A binder for this site on a STAS domain-containing protein from Actinocrinis has to satisfy a mixed surface. Leucines and a phenylalanine offer nonpolar area to bury, but they lie among arginines, acidic side chains and backbone groups that need partners once water is displaced.

The target sequence is: MPLDPPASADSGPFDCRVVRDDTAAAVLAACGEIDLSTRDRLLAALTSLFSDRRPLLLDLSQVTFIDCSALRVLQTVHRAHDRFAVVAPSPPVQRLLHLAGARVTVYEGPDAALRALATDRPP

The starting binder, a 91-residue minibinder, is: PREREEARERVKELFRQILETYDSLDSDERIEVLDEFIEELADLLGLTKEDFKEMREELKEAFGAKSLEVFDYLRDQFERQVERRRRRRRR

In silico complex, binder last:
């Protein structure tokens, strides 16, 4: 039986993927819609990457929708992790962050975030 | 009839209250207000796109165009919630 290709023109299903997990940084990339039905998976993925020894970056460049339930996850992680930042937020994410005045650190991309957050750490 | 018009006026008054205070709220308060408003509207009478257009024009006169970002966000979220309800059965 042939399988349907998942490459339809719709926004695609929610997914998040660890792009980097080393001593310099953890980077998680999310795509699709982040709302009440998907936010717990995002939170679990972020918390699995918590570490005092490196920054944690969330790439939201492929996110097509975000609501306040998801924004609460970002603020929860921000409060729980000193070196957490959002990188490359897509236009819908930018809209909500600005509207809510969200207290979440944002950088244009991962290189800028790493320069700002990956300062020298004592051995 | 007049019952429907009264429901629309109640929703417009809720928007007015939000717009009057929104700029003074901190981020946690803004998130809560946005989330609670959407939940409350899910149970109200079916407002049409024309109702929102008319409300927007009236609120624009009172608050100015820049202040309507909150209105536009809430309108968009309400319309999305209505769309999702149409697609799904209860449960």
């Amino acid at each position: 039986m042939p399988l349907d290709p998942p490459a339809s023109a719709d926004s695609g299903p929610f997914d998040c993927r660890v792009v980097r997990d080393d001593t310099a940084a953890a980077v998680l990339a999310a795509c699709g819609e982040i709302d009440l039905s998907t936010r717990d998976r995002l939170l679990a993925a972020l918390t699995s990457l918590f570490s005092d020894r490196r920054p944690l970056l969330l790439d939201l460049s492929q996110v097509t929708f975000i609501d306040c339930s998801a924004l609460r996850v970002l603020q929860t992680v921000h409060r729980a992790h000193d070196r957490f930042a959002v990188v490359a937020p897509s236009p819908p994410v930018q809209r909500l962050l600005h509207l809510a005045g969200a207290r979440v650190t944002v950088y244009e991309g991962p290189d800028a975030a790493l320069r700002a957050l990956a300062t020298d750490r004592p051995p | 009839p007049r019952e429907r018009e009264e429901a629309r006026e109640r929703v417009k008054e809720l928007f007015r209250q939000i717009l009057e205070t929104y700029d003074s709220l901190d981020s946690d308060e803004r998130i809560e207000v946005l989330d609670e408003f959407i939940e409350e509207l899910a149970d109200l009478l079916g407002l049409t796109k024309e109702d929102f257009k008319e409300m927007r024009e009236e609120l624009k006169e009172a608050f100015g165009a820049k202040s309507l970002e909150v209105f536009d966000y809430l309108r968009d979220q309400f319309e999305r919630q209505v769309e999702r309800r149409r697609r799904r059965r209860r449960r």

Nothing here is measured: structures and binding effects alike are computational predictions.

The binder meets the target mainly through helices 2 and 4 and the loop bearing its Y22. Each candidate edits the working design, the best so far, and is compared with it.

If the binder is edited by D76H, it is predicted to bind less strongly. D76, on helix 4, forms a salt bridge with target R95, whereas histidine only brushes target F65. Losing the charge pair probably outweighs the new contacts between binder Y73 and target C68.

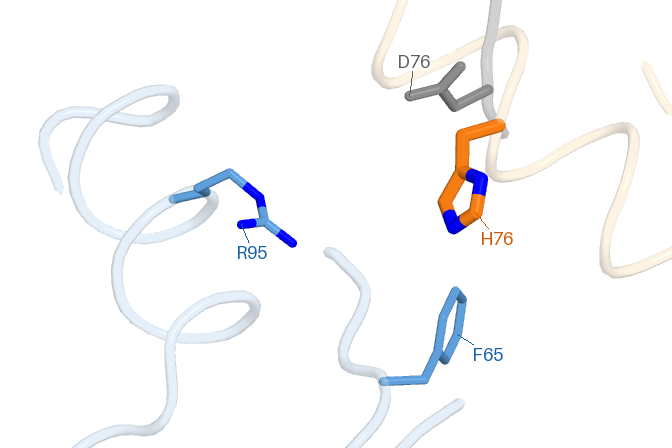
D76H beside target F65 and R95, with the old side chain gray, the new one orange and target residues blue. Each close-up shows one of several predicted models, with close polar atoms joined by dashes; some don't hold up in repeat predictions, and the text doesn't count them.

The complex bearing Y22W and D28Y is likely looser than that of the working design. Tryptophan still rests on target L99 but lacks the tyrosine's hydrogen bond to its backbone. On helix 2, Y28 trades a salt bridge with target R79 for packing on Q75, and binder S27 loses its bond to target G101. Either edit could be responsible.

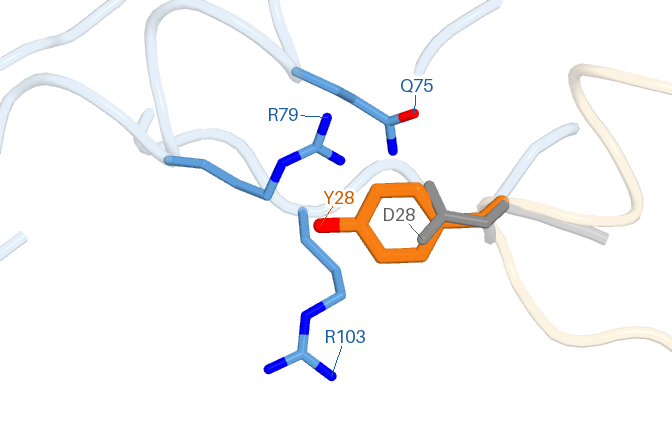
D28Y with target Q75, R79 and R103.

The R30V variant should bind far less tightly. R30 reaches from helix 2 to hydrogen-bond with the backbone of target L99 and lie against A100. With valine, no reliable binding mode emerges, plausibly because it is short and has no side-chain donor.

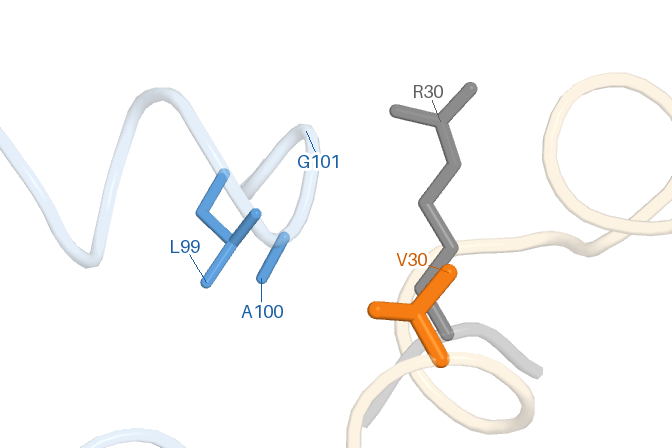
R30V with target L99, A100 and G101.

D28A with R30S, versus the working design, is predicted to be much weaker. The complex cannot be modelled with confidence. Alanine cannot pair with target R79, and serine lacks arginine's reach. This fits a need for length at position 30, though the two effects are not separated.

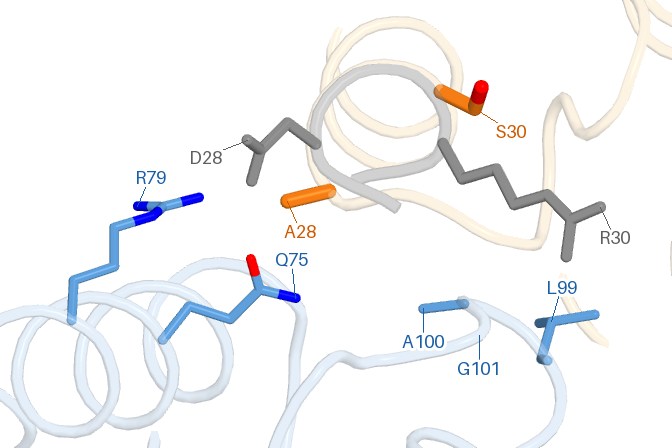
D28A and R30S laid onto the earlier design's pose, with target Q75, R79, L99, A100 and G101.

Against the working design, L34R with D76Y is predicted to leave a much poorer binder. L34, on helix 2, normally packs against target C68, and D76 pairs with target R95. The edits put charge at a nonpolar contact and remove it from a salt bridge. Either might explain why no dependable pose is found.

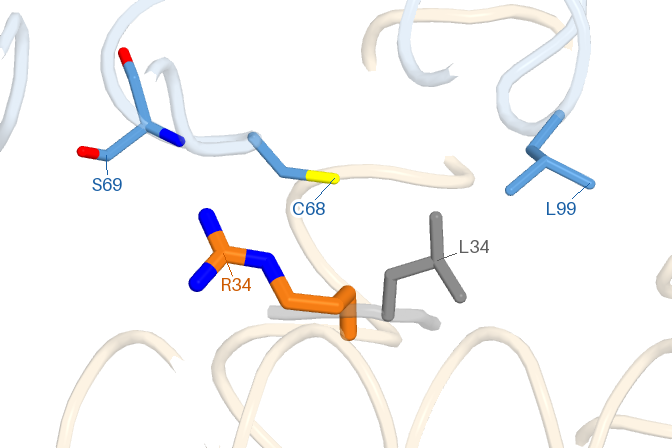
L34R with target C68, S69 and L99.

For predicted binding, E32F with D35Q is about neutral. Both lie on helix 2. Position 32 only grazes target R72 with either side chain. Glutamine replaces the salt bridge from binder D35 to R72 with a hydrogen bond and also packs on target C68, which may compensate.

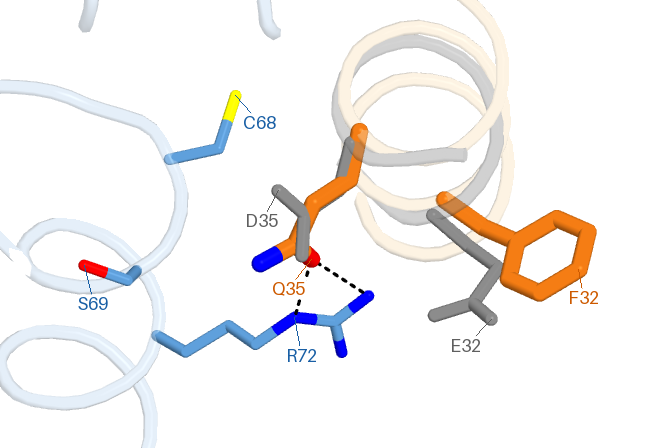
D35Q and E32F with target C68, S69 and R72.

If the binder carries S27N and I31T, it is expected to bind far less strongly. On helix 2, S27 hydrogen-bonds to target Q75 and the backbone of A100 and G101, while I31 nestles against C68, L71 and R72. The variant has no convincing pose. Asparagine may be too large for the first niche, or threonine too small and polar for the second.

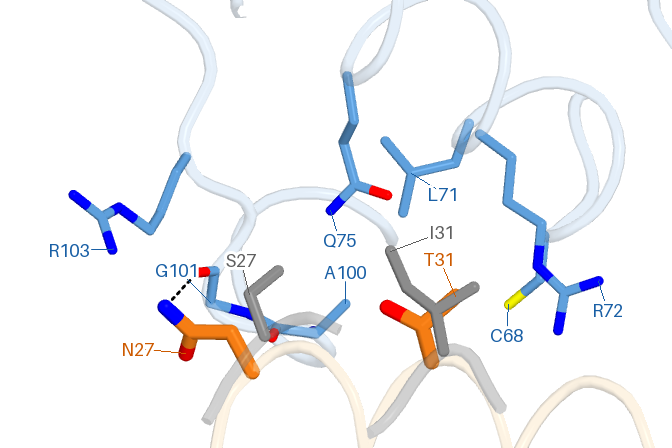
I31T and S27N with target C68, L71, R72, Q75, A100 and G101.

The complex with I31K and R80K is likely much looser. Its geometry is too uncertain to show contacts. Lysine at 31 would bring positive charge to a nonpolar spot beside target R72. On helix 4, R80 bridges to target E33 and D35 and packs on F65; lysine keeps the charge but lacks the flat guanidinium group. The blame cannot be divided.

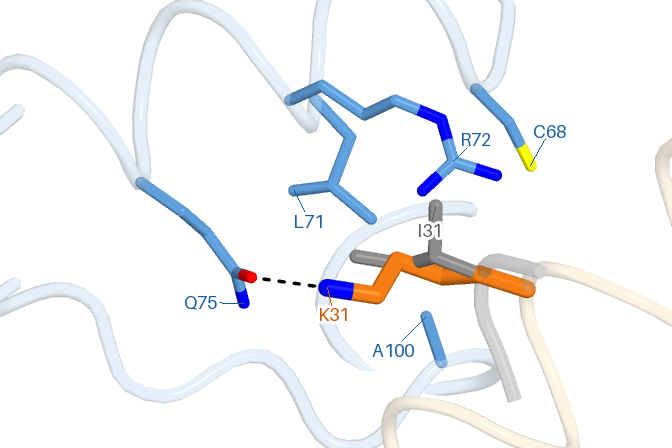
I31K with target C68, L71, R72 and A100.

The Y73Q variant should bind less tightly. Y73, on helix 4, covers target L96 and L99. Glutamine touches R95 and L99 but leaves L96, while binder R30 loses its backbone hydrogen bond and binder L34 shifts from target C68 to A100. The ring may help seat the surrounding interface.

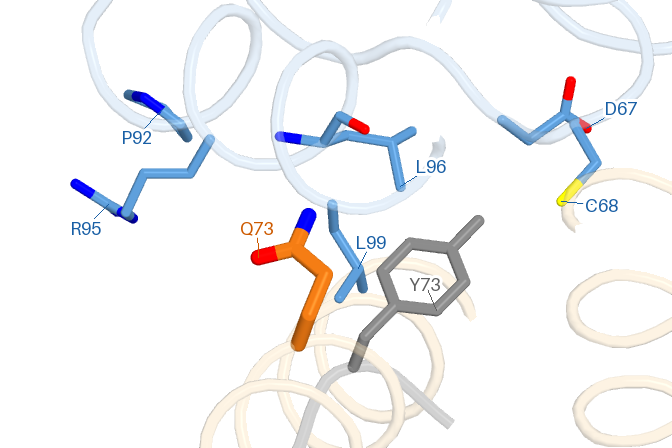
Y73Q with target R95, L96 and L99 among its neighbours.

Y73L, compared with the working design, is computed to be far weaker. Leucine still contacts target L96 and L99. Binder I31 loses target C68, while binder Q77 gains contacts with target I66 and D67. These shifts do not explain so large a drop, but nonpolar character alone seems insufficient at 73.

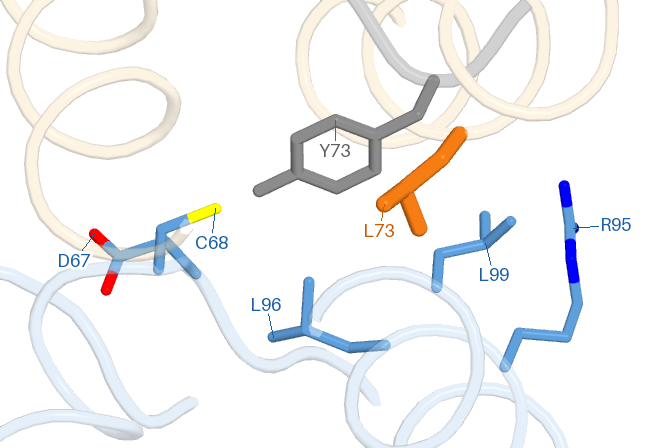
Y73L with target D67, C68, R95, L96 and L99.

Against the working design, R80H is predicted to give a better binder. Histidine gives up the salt bridges to target E33 and D35, but hydrogen-bonds to E33 and stays on F65. Binder R87 now pairs with E33, and binder Q77 bonds to the backbone of target I66 and packs on D67. A compact ring may let these neighbours settle in, although the same Q77 contacts do not rescue Y73L. R80H joins the working design.

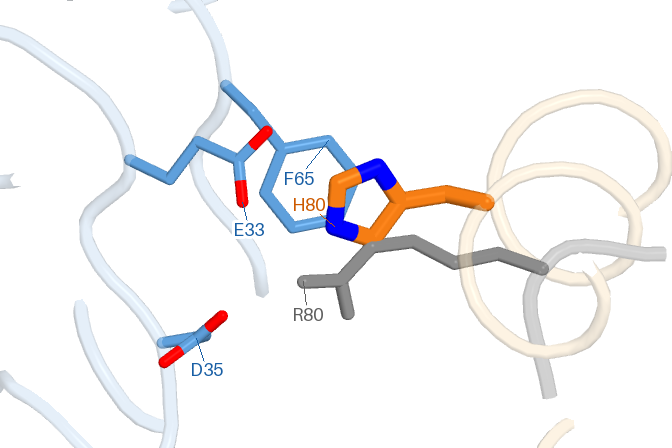
R80H with target E33, D35 and F65.

For predicted binding, V70Y with D76Q is harmful. On helix 4, tyrosine packs on target L99 just as valine does. Glutamine forfeits the salt bridge to target R95 and scarcely reaches F65. That loss echoes D76H and is a plausible cause, though V70Y may contribute.

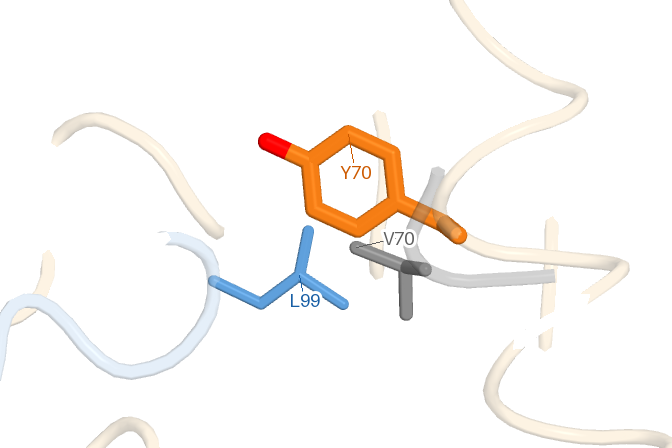
V70Y with target L99.

If the binder is edited by I31R, it is predicted to bind far less strongly. Arginine keeps target C68 and hydrogen-bonds to Q75, but abandons L71 and puts positive charge near R72. Binder E32 and D35 both lose their salt bridges to R72. Together with the threonine and lysine candidates, this suggests that position 31 needs a nonpolar side chain.

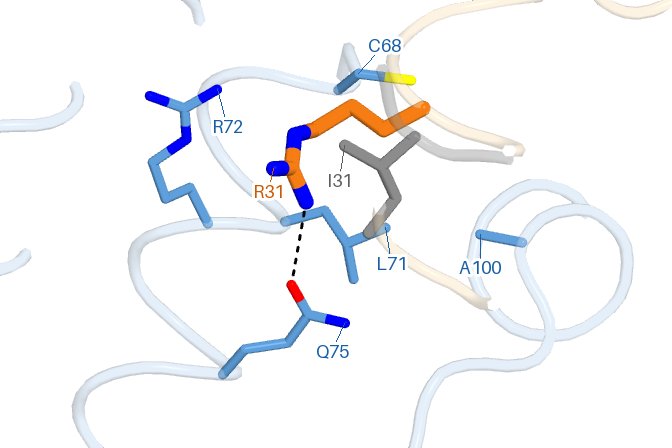
I31R with target C68, L71, R72, Q75 and A100.

The complex bearing L34F is likely looser. Phenylalanine keeps leucine's contact with target C68 and adds L99, but binder V70 loses its hold on L99. The larger ring may simply crowd its neighbour.

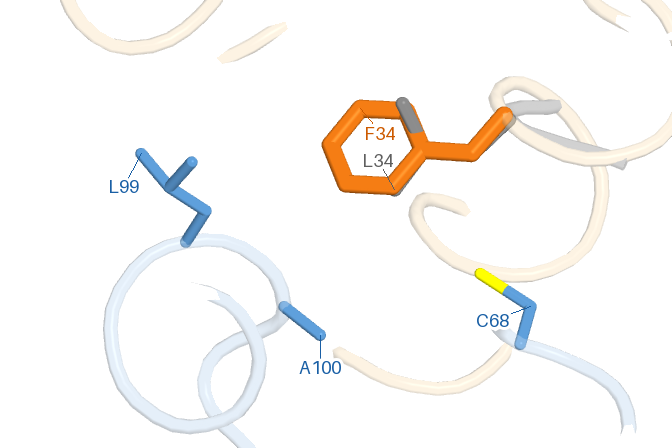
L34F with target C68, L99 and A100.

The variant with D35E and F37Y should bind about as well as the working design. Glutamate preserves the salt bridge to target R72 and also touches C68. Position 37, also on helix 2, has no lasting target contact either way. Binder position 35 appears to tolerate a longer polar side chain.

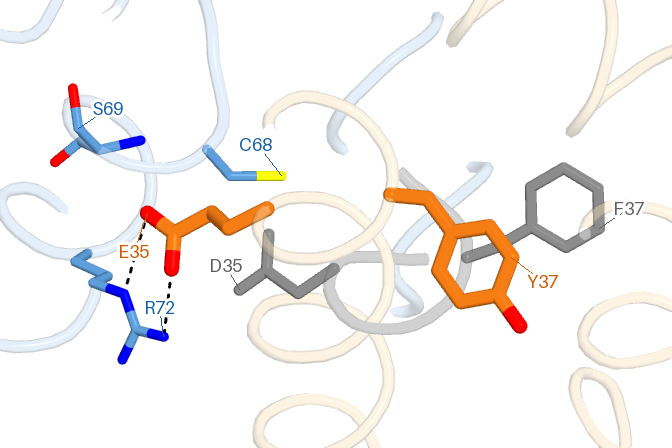
D35E and F37Y with target C68, S69 and R72.

Y22F and the working design are predicted to be roughly equivalent. Removing the hydroxyl removes the hydrogen bond to the backbone of target L99, but the ring still packs there. The bond seems dispensable, so its loss probably does not explain the result for Y22W with D28Y.

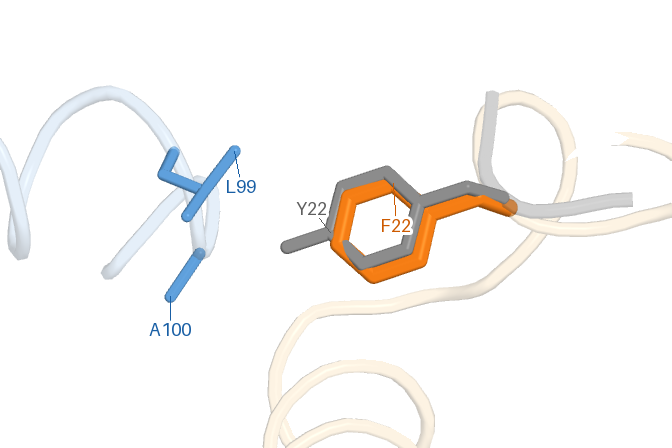
Y22F with target L99 and A100.

Against the working design, E69P is predicted to produce a better binder. On helix 4, E69 hydrogen-bonds to target H98, while proline only grazes L99. Several other polar contacts go too, including the salt bridge from binder E32 to target R72. However, binder L34 gains target L99, and binder Y73 packs on target C68 and bonds to its backbone. Proline restricts the backbone and may thereby seat the helix better. E69P is carried forward.

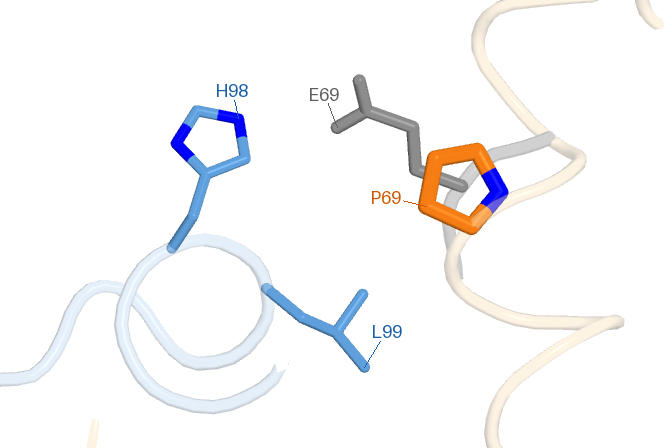
E69P with target H98 and L99.

For predicted binding, E32R with Y73H is very harmful. R32 sets a positive charge close to target R72. Histidine retains target L96 and L99 but loses tyrosine's packing on D67 and C68 and its bond to the C68 backbone. Repulsion and the smaller ring could both contribute.

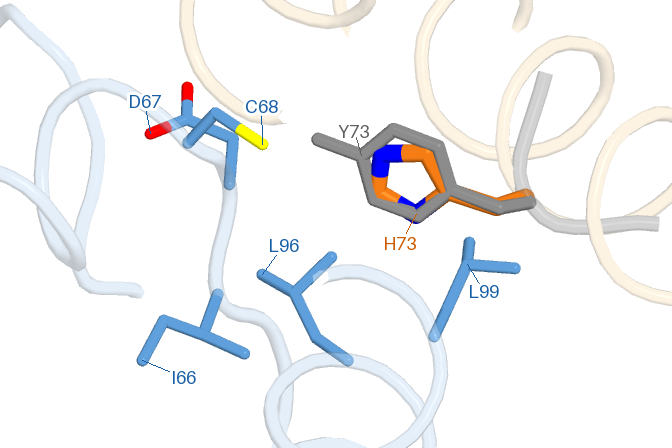
Y73H with target D67, C68, L96 and L99.

If the binder is edited by I18A and F52Y, it is expected to bind more strongly. Neither position, on helix 1 and helix 3 respectively, touches the target consistently before or after. Binder E32 regains its salt bridge with target R72, and binder V70 leaves target L99. The effect may act through the binder's own packing, but the contacts do not establish this or single out either edit. Both are kept.

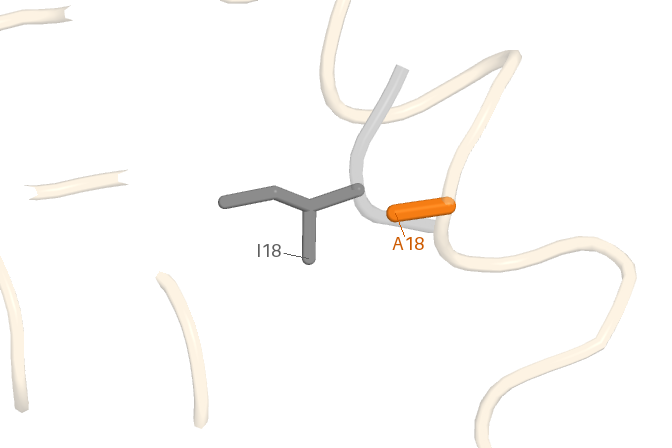
I18A, with no target residue close enough to be drawn.

The best design overall combines I18A, F52Y, E69P and R80H. It is predicted to bind far better than the start, with a confidently modelled interface.

Its sequence is: PREREEARERVKELFRQALETYDSLDSDERIEVLDEFIEELADLLGLTKEDYKEMREELKEAFGAKSLPVFDYLRDQFEHQVERRRRRRRR

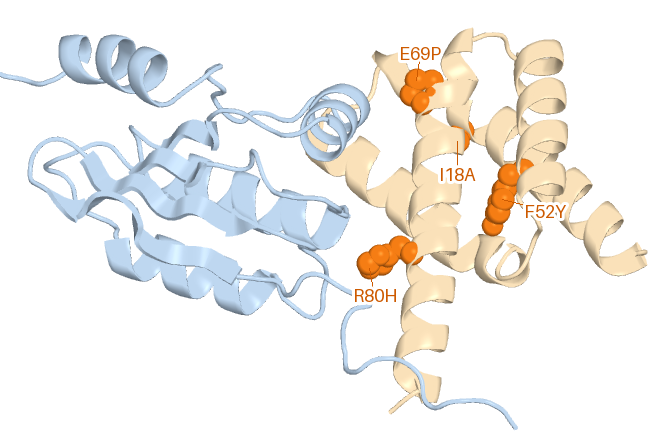
The final complex, with the target pale blue, the binder pale orange and the side chains that differ from the start as orange spheres.

The predictions favor a closely fitted nonpolar centre over target C68, L71, L96 and L99, supplied by binder I31, L34 and Y73. Tyrosine at 73 both packs and hydrogen-bonds, and no tested replacement matches it. Binder R30 supplies a long donor to the target backbone, while position 22 accepts tyrosine or phenylalanine.

At the rim, the models favor small polar S27 and acids at binder 28, 32 and 35 facing target R79 and R72, although the pairings with R72 allow some latitude. Binder H80 and Q77 cover target F65, with binder R84 and R87 pairing with target D35 and E33. Proline at 69 and the combination of A18 and Y52 appear to help indirectly.

The predictions argue against positive charge facing target R72, a short residue at 30, and extra bulk at 34. They also disfavor replacing binder D76, even though its bridge to target R95 is not among the final design's main contacts.